# Reading a nanobody interface on a UPF0033 protein

The surface this nanobody covers is mostly helical, mixing hydrophobic side chains with charged ones and bordered by loops. It belongs to a UPF0033 domain-containing protein from a Candidatus Rokubacteria bacterium.

Target sequence: MPVVADKMIDCLGLFCPMPIVKTREALLRMEPGQVLEVTSDDPGSEADMKSWAARTGNELLEMQRNGAVFRFFVRKAR

Starting nanobody: QVKLEESGGGLVQAGGSLRLSCAASGSVSSIMYQGWFRQAPGKEREFVADIFVLFGDTYYADSVKGRFTIYRDNYKNTVYLQMNSLKPEDTAVYYCNAPLWGKSPSYWGQGTQVTVSS

Structure prediction before any mutation:
């Protein structure tokens, strides 16, 4: 059941566009099939991450929310 | 608020080319993606191509890869869709679309008709 991340980045305290910028930069250095965990407290990051994953073909495997904090698990498609 | 103005549609023979334009105005710094969907009669609106405005990454539907090219003039906030090797199946109303950062729903243009005759 738990999704296992290969890499983690911390975007707490960052707001748009930075959570997506950091996610893109991290995924560029990862291999296809690897999973990135992204932590964010930007309220807009849920919509931004969903839109970005849909466009790029990267898979948003899971989003967890605990209060104001989101944890996204994104699998690099290519 | 974002306003999208499309142009460039028309009638063209199969194998021909057209270039669509979509100029964005208003709160353009809020645009995350700018690009194109299309809708043929009796069909669902489908994604064609768009650009991630911040970095310029481009994305294409499989049905148009190698034939259509999308590019953006960042100074004019305008995207262009160069459509080559057009087929009758490309006949549709083409809509400019601009999803915004942190917002839903996205903005849409009025649509421009593209008709490809055999």
């Amino acid at each position: 059941m738990p999704v296992v991340a290969d890499k983690m980045i911390d975007c707490l305290g960052l707001f748009c566009p930075m959570p997506i910028v950091k996610t893109r930069e991290a995924l560029l250095r990862m291999e296809p099939g690897q999973v990135l965990e992204v932590t964010s407290d930007d309220p807009g990051s849920e919509a931004d991450m969903k839109s970005w994953a849909a466009r790029t073909g990267n898979e948003l495997l899971e989003m967890q929310r605990n209060g104001a904090v989101f944890r996204f698990f994104v699998r690099k498609a290519r | 608020q974002v306003k999208l103005e499309e142009s460039g549609g028309g009638l063209v023979q199969a194998g021909g080319s057209l270039r669509l334009s979509c100029a964005a105005s208003g709160s353009v710094s809020s645009i995350m993606y700018q690009g194109w969907f299309r809708q043929a009669p009796g069909k669902e609106r489908e994604f064609v191509a768009d650009i991630f405005v911040l970095f310029g990454d481009t994305y294409y539907a499989d049905s148009v890869k190698g034939r259509f090219t999308i590019y953006r003039d960042n100074y004019k906030n305008t995207v262009y869709l160069q459509m080559n090797s057009l087929k009758p199946e490309d006949t549709a109303v083409y809509y400019c679309n601009a999803p915004l950062w942190g917002k839903s729903p996205s903005y849409w243009g009025q649509g421009t008709q593209v008709t490809v005759s055999s």

Numbering runs sequentially along each chain, without an antibody scheme. On the target, helices supply Ile20, Val21, Arg24, Asp48, Ser51, Trp52, Arg55 and Thr56, and a loop adds Cys16 and Pro17.

Every structure and binding effect here comes from calculation, not experiment. Each trial alters the template, the best nanobody so far, and is compared with it.

## Trial 1: glycine 102 to leucine

Can CDR3 take a leucine in place of glycine 102? The substitution is predicted to impair binding. Glycine's backbone donates a hydrogen bond to the target's Asp48, whereas the variant has no reliable binding position. Leucine may crowd the site or restrict the loop, but that is only inference.

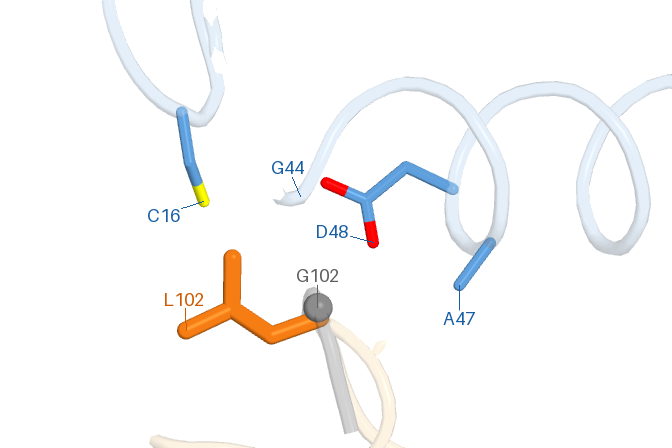
Glycine 102 to leucine near target Cys16 and Asp48, with the old side chain gray, the new one orange and target residues blue. Each close-up shows one of several predicted models, with close polar atoms joined by dashes; the text goes by what most predictions agree on, which may be fewer bonds.

## Trial 2: tyrosine 33 to serine

What happens when CDR1 trades tyrosine 33 for serine? Binding is predicted to improve greatly. Tyrosine lies against the target's Trp52 and Arg55, while serine hydrogen bonds to that arginine. The binder's Phe52 shifts from target Ile20 to Arg55 and Thr56, and the binder's Phe55 picks up Ile20. Removing tyrosine perhaps lets its neighbors settle better. Ser33 enters the template.

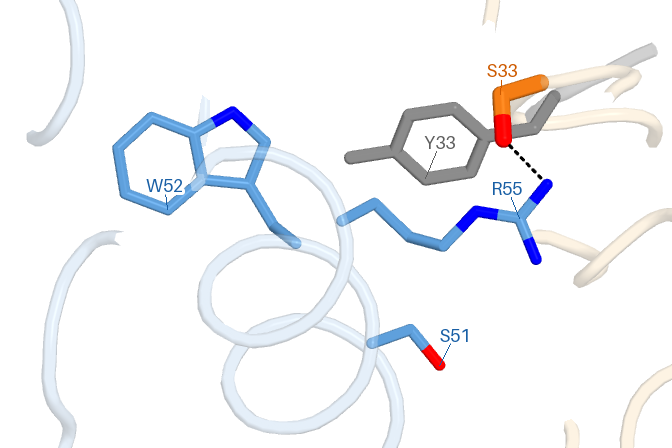
Tyrosine 33 to serine beside target Ser51, Trp52 and Arg55.

## Trial 3: aspartate 57 to glutamate

Does it matter if CDR2's aspartate 57 becomes glutamate? It does: the substitution is expected to reduce affinity. Both acids form a salt bridge with the target's Arg24, and glutamate also rests against it. The contacts do not explain the loss, and Asp57 stays.

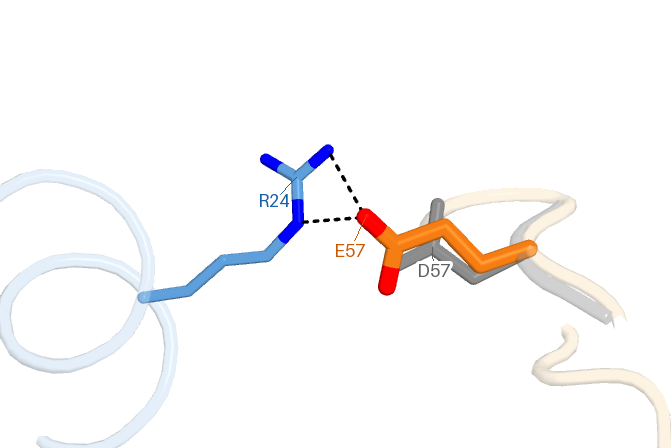
Aspartate 57 to glutamate beside target Arg24.

## Trial 4: asparagine 97 to methionine, tryptophan 101 to threonine

How does CDR3 fare with methionine at 97 and threonine at 101? Together they are predicted to impair binding severely. In the template, Asn97 hydrogen bonds to the target's Arg55, and Trp101 covers target Cys16, Pro17, Ile20 and Asp48. The variant cannot be placed with confidence. It gives up both a polar side chain and a broad ring, and either could matter.

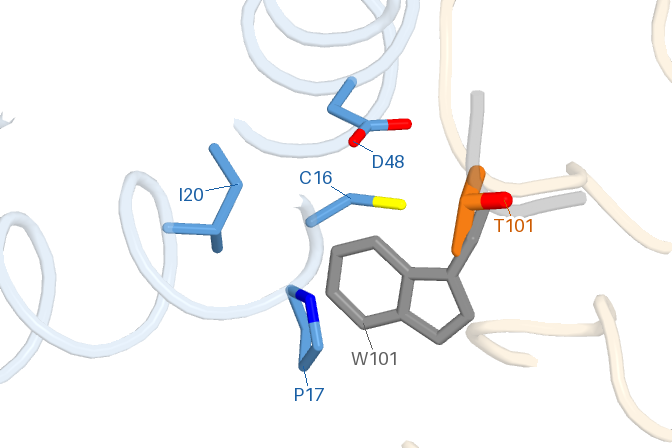
Tryptophan 101 to threonine, overlaid on the template's pose near target Cys16, Pro17, Ile20 and Asp48.

## Trial 5: serine 33 to glycine, proline 99 to leucine

What if serine 33 becomes glycine while CDR3's proline 99 becomes leucine? The pair is expected to reduce affinity. Glycine loses serine's hydrogen bond to target Arg55 and makes no lasting contact. Leucine keeps proline's contact with that arginine and adds target Ser51, but the binder's Asn97 loses its backbone bond to Arg55. Added flexibility in either loop could be responsible.

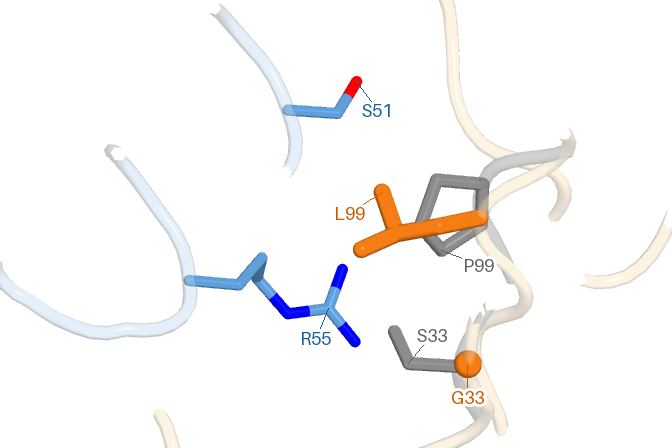
Serine 33 to glycine and proline 99 to leucine near target Ser51 and Arg55.

## Trial 6: aspartate 50 to tyrosine

Can tyrosine stand in for aspartate 50 of CDR2? This substitution is predicted to impair binding greatly. Aspartate forms a salt bridge with the target's Arg55; with tyrosine, no dependable arrangement of the complex emerges. A bulky neutral ring probably serves poorly where a compact acid meets a positive charge.

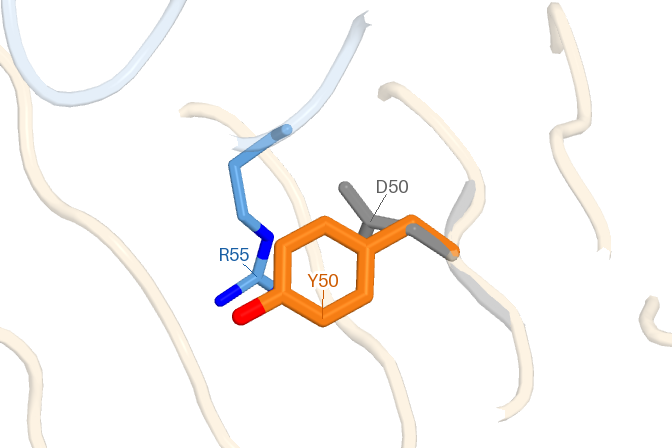
Aspartate 50 to tyrosine, overlaid on the template's pose beside target Arg55.

## Trial 7: leucine 54 to isoleucine, phenylalanine 55 to leucine

What follows from putting isoleucine at 54 and leucine at 55 in CDR2? The combination is expected to enhance affinity. Isoleucine keeps the contact with target Pro17. Leucine touches only target Arg24, whereas phenylalanine also reached Ile20 and Val21.

The binder's Phe52 moves from target Arg55 and Thr56 back to Ile20, and the binder's Ser33 loses its hydrogen bond. The smaller leucine may make room for that ring, though neither substitution can be credited alone. Both join the template.

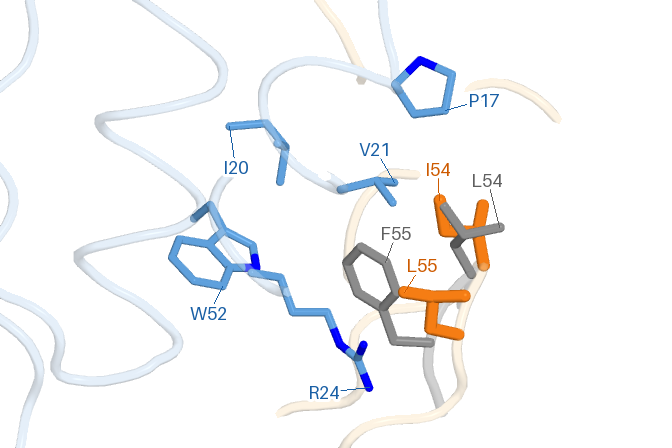
Leucine 54 to isoleucine and phenylalanine 55 to leucine near target Pro17, Ile20, Val21 and Arg24.

## Trial 8: isoleucine 54 to proline

And if isoleucine 54 becomes proline? Predicted binding is essentially unchanged. Proline only grazes the target's Pro17, where isoleucine rests against it. The binder's Leu55 gains target Val21, while its Met32 loses target Ser51. These shifts may cancel, and the template keeps Ile54.

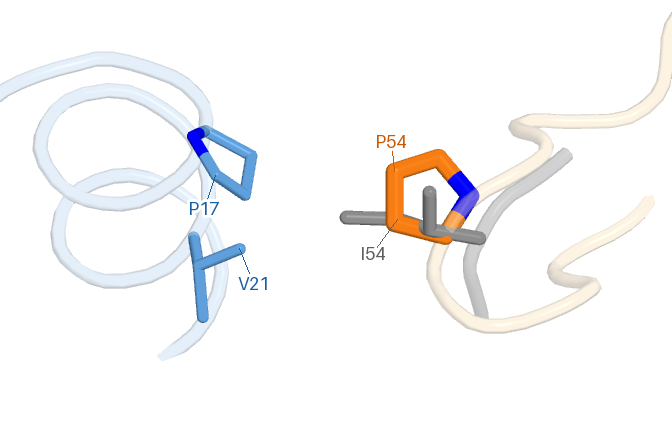
Isoleucine 54 to proline near target Pro17 and Val21.

## Trial 9: serine 33 to phenylalanine

How does position 33 respond when serine gives way to phenylalanine? The substitution is predicted to improve binding. Serine by now merely leans on target Arg55, whereas the ring spans Trp52, Arg55 and Thr56. The binder's Met32 also gains target Ile20, and its framework Phe37 gains Arg55.

An aromatic face suits both tryptophan and arginine's flat charged group. The original tyrosine may have been hindered by its hydroxyl, although CDR2 has also changed since then. Phe33 is carried forward.

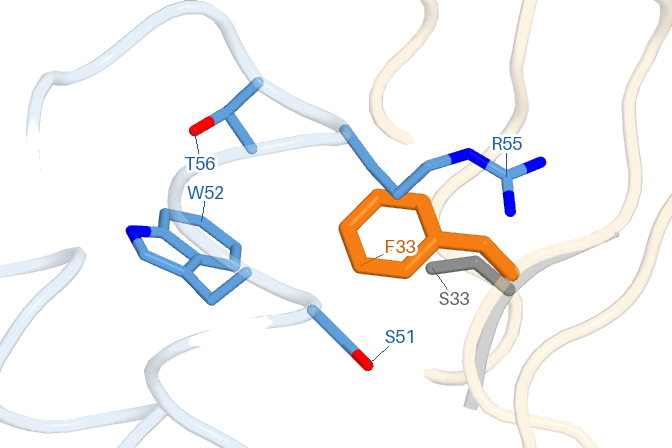
Serine 33 to phenylalanine beside target Trp52, Arg55 and Thr56.

## Trial 10: aspartate 57 to asparagine

What does swapping aspartate 57 for its amide, asparagine, do? Affinity is expected to fall sharply. The salt bridge to target Arg24 becomes a hydrogen bond, and the binder's Asn97 loses its backbone bond to target Arg55. Since the side chains are nearly the same shape, the missing charge is the likely cause.

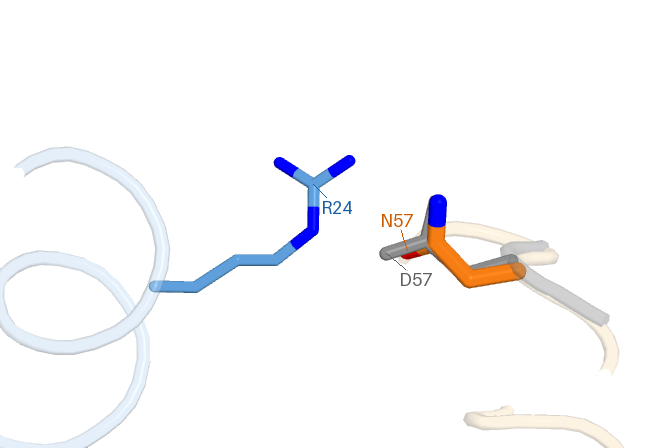
Aspartate 57 to asparagine beside target Arg24.

## Trial 11: tyrosine 59 to methionine

Is methionine a match for tyrosine 59 in CDR2? No, it is predicted to impair binding. Both touch the target's Thr56. The binder's Asp57 moves against target Arg24, but its Asn97 loses the backbone bond to target Arg55. A rigid ring may steady this edge better than a flexible chain.

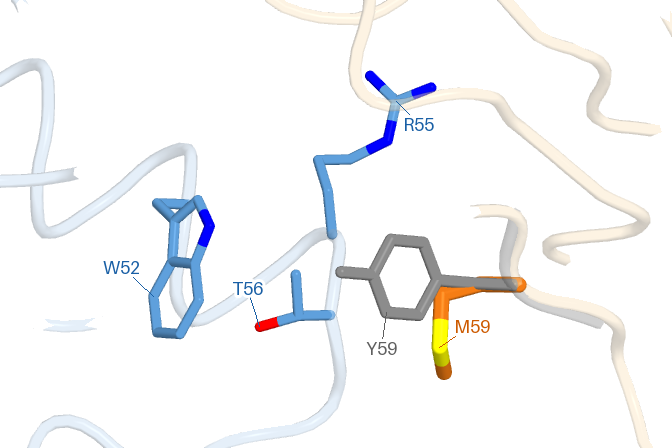
Tyrosine 59 to methionine near target Trp52, Arg55 and Thr56.

## Trial 12: aspartate 50 to glutamate

Suppose aspartate 50 lengthens to glutamate: what then? The substitution is expected to reduce affinity. The salt bridge and close contact with target Arg55 survive, yet the binder's Asn97 loses its backbone bond to that arginine, and the binder's Phe52 leaves target Arg24. The extra methylene probably disturbs a closely fitted arrangement.

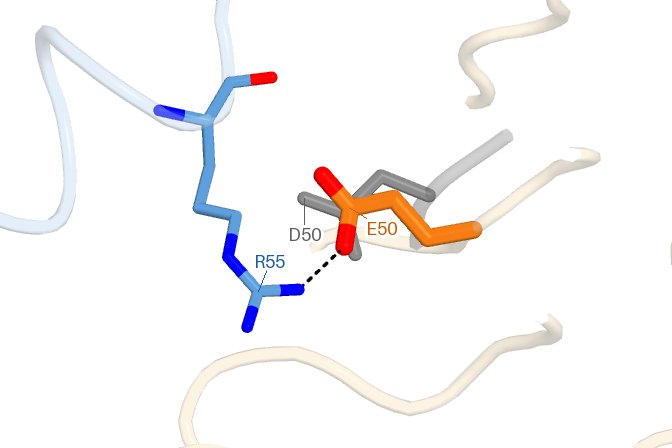
Aspartate 50 to glutamate beside target Arg55.

## Trial 13: proline 99 to alanine, tryptophan 101 to phenylalanine

What comes of alanine at 99 together with phenylalanine at 101? The pair is predicted to impair binding. Alanine only brushes target Ser51 and Arg55, where proline sits snugly. Phenylalanine keeps target Cys16 and Pro17 but misses Ile20 and Asp48. The binder's Met32 also loses Ile20, and its Asn97 loses the backbone bond to Arg55. Both smaller side chains may leave gaps.

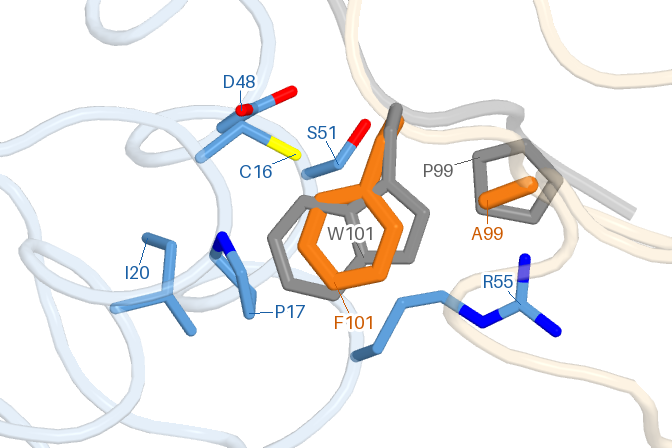
Proline 99 to alanine and tryptophan 101 to phenylalanine near target Pro17, Ile20, Asp48, Ser51 and Arg55.

## Trial 14: phenylalanine 52 to valine

Will valine do in place of CDR2's phenylalanine 52? It is expected to reduce affinity greatly. Phenylalanine bridges the target's Ile20, Arg24 and Trp52, but valine reaches only the tryptophan. Target Arg55 also loses its packing with the binder's Asp50 and its bond to the Asn97 backbone. Valine seems too short to fill this space.

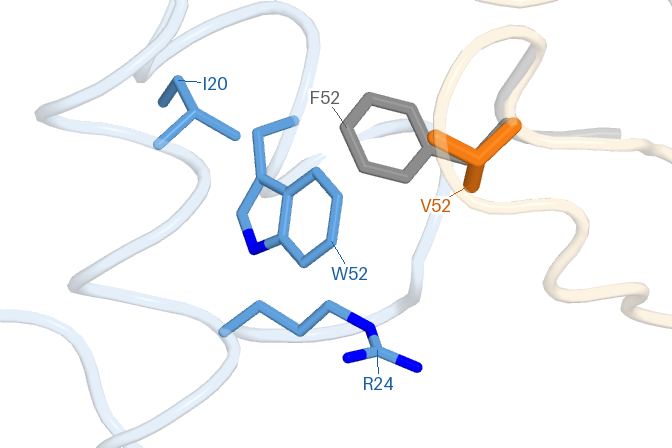
Phenylalanine 52 to valine among target Ile20, Arg24 and Trp52.

## Trial 15: tryptophan 101 to phenylalanine

What does tryptophan 101 to phenylalanine do by itself? Alone, it is predicted to impair binding severely. The smaller ring keeps target Cys16, Pro17 and Ile20 but loses Asp48, and the binder's Met32 slips off Ile20. Tryptophan's breadth probably matters. The contacts do not explain why the loss is milder when alanine 99 accompanies it.

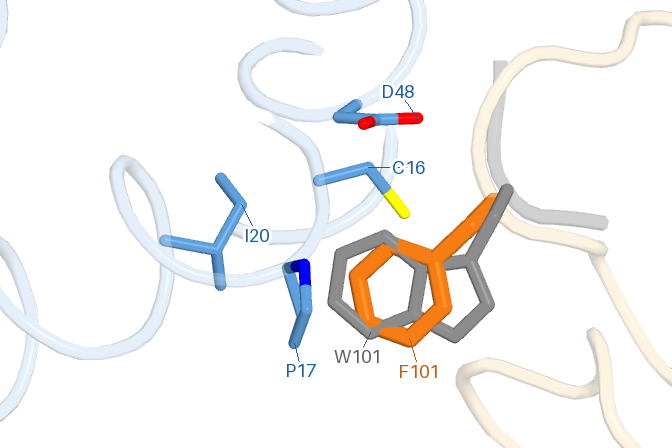
Tryptophan 101 to phenylalanine near target Cys16, Pro17, Ile20 and Asp48.

## Trial 16: proline 99 to arginine

How is arginine received in place of proline 99? Affinity is expected to drop. Arginine hydrogen bonds to target Ser51 but gives up proline's close fit against Ser51 and Arg55. The binder's Phe52 loses target Arg24, and its Asn97 loses the backbone bond to Arg55. That bond disappears in every variant replacing this proline, suggesting that its ring helps shape CDR3.

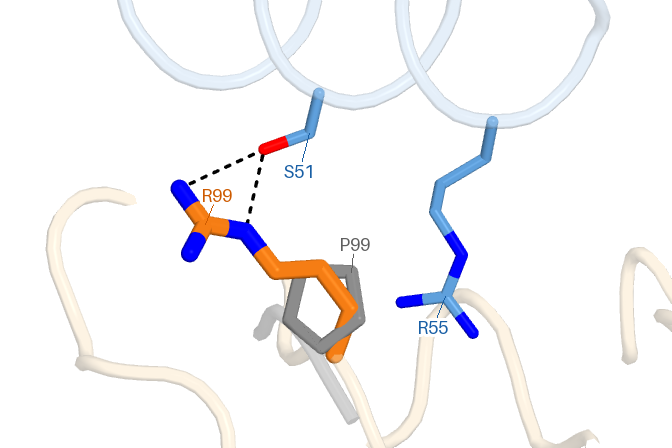
Proline 99 to arginine near target Ser51 and Arg55.

## Trial 17: aspartate 50 to glutamate, phenylalanine 52 to tyrosine

Where does CDR2 stand with glutamate at 50 and tyrosine at 52? These substitutions are predicted to impair binding greatly. The template's Asp50 pairs with target Arg55, and its Phe52 meets target Ile20, Arg24 and Trp52, but the variant's placement is uncertain. Glutamate alone costs less, so tyrosine's hydroxyl may add a penalty, at least in this combination.

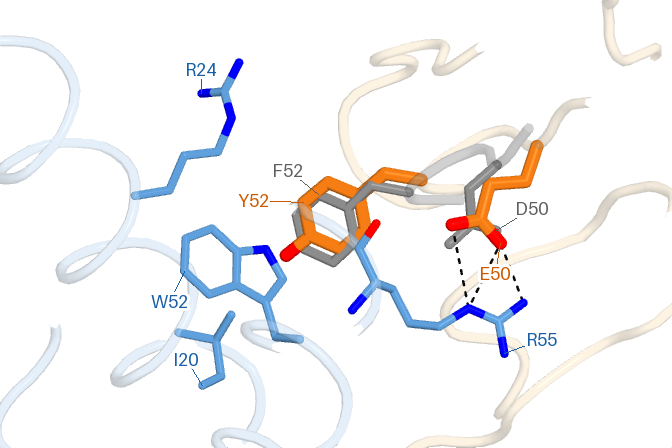
Aspartate 50 to glutamate and phenylalanine 52 to tyrosine near target Ile20, Arg24, Trp52 and Arg55.

## Trial 18: phenylalanine 52 to leucine, lysine 103 to serine

What about leucine at 52, with serine replacing CDR3's lysine 103? A large reduction in affinity is expected. Leucine loses target Ile20 and only skims Arg24 and Trp52, while position 103 hardly meets target Ala47 either way. The binder's Asp57 settles against Arg24, and its Asn97 loses the backbone bond to target Arg55. The valine result points toward the missing ring, though serine's share is unknown.

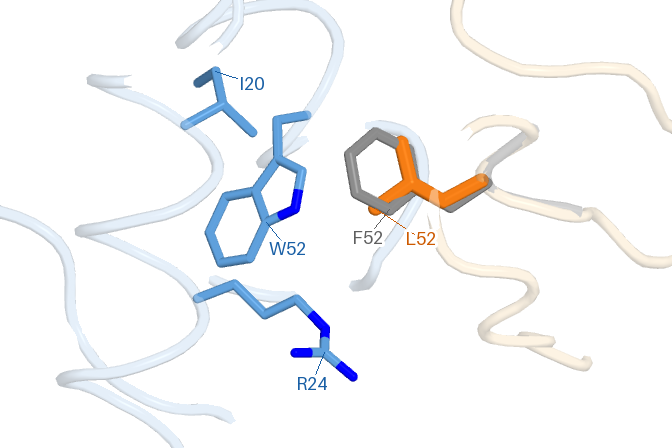
Phenylalanine 52 to leucine among target Ile20, Arg24 and Trp52.

## What the target asks of a binder

The best design is the template from trial 9, carrying tyrosine 33 to phenylalanine, leucine 54 to isoleucine and phenylalanine 55 to leucine. Its interface is modelled with confidence, and it is predicted to bind far better than the starting nanobody.

Final nanobody: QVKLEESGGGLVQAGGSLRLSCAASGSVSSIMFQGWFRQAPGKEREFVADIFVILGDTYYADSVKGRFTIYRDNYKNTVYLQMNSLKPEDTAVYYCNAPLWGKSPSYWGQGTQVTVSS

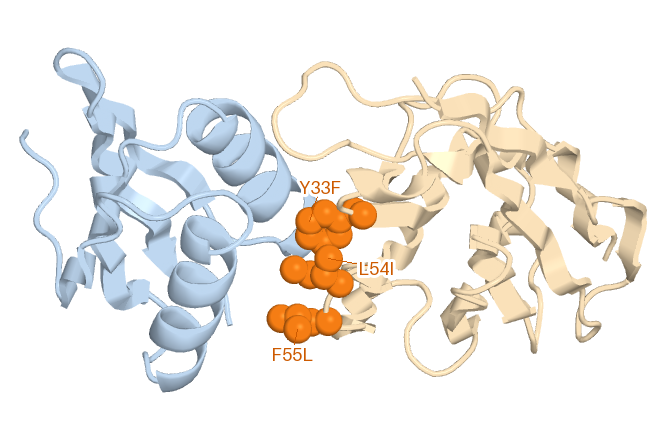
The final complex, with the target pale blue, the binder pale orange and side chains that differ from the start as orange spheres.

The predictions favor short acids opposite the target's arginines: binder Asp50 for Arg55 and binder Asp57 for Arg24. They also favor well-fitted rings: binder Phe33 against target Trp52 and Arg55, binder Phe52 between target Ile20, Arg24 and Trp52, and binder Trp101 across the patch from target Cys16 and Pro17 to Asp48. The binder's Tyr59 is preferred to methionine at target Thr56.

In CDR3, the predictions support keeping Pro99 and Gly102, along with the hydrogen bonds from Asn97 to target Arg55. In CDR2, they favor the aliphatic pair Ile54 and Leu55, with proline tolerated at 54. What they disfavor is lengthening or neutralizing either acid, shrinking the rings at binder positions 52 and 101, and replacing the proline or glycine in CDR3.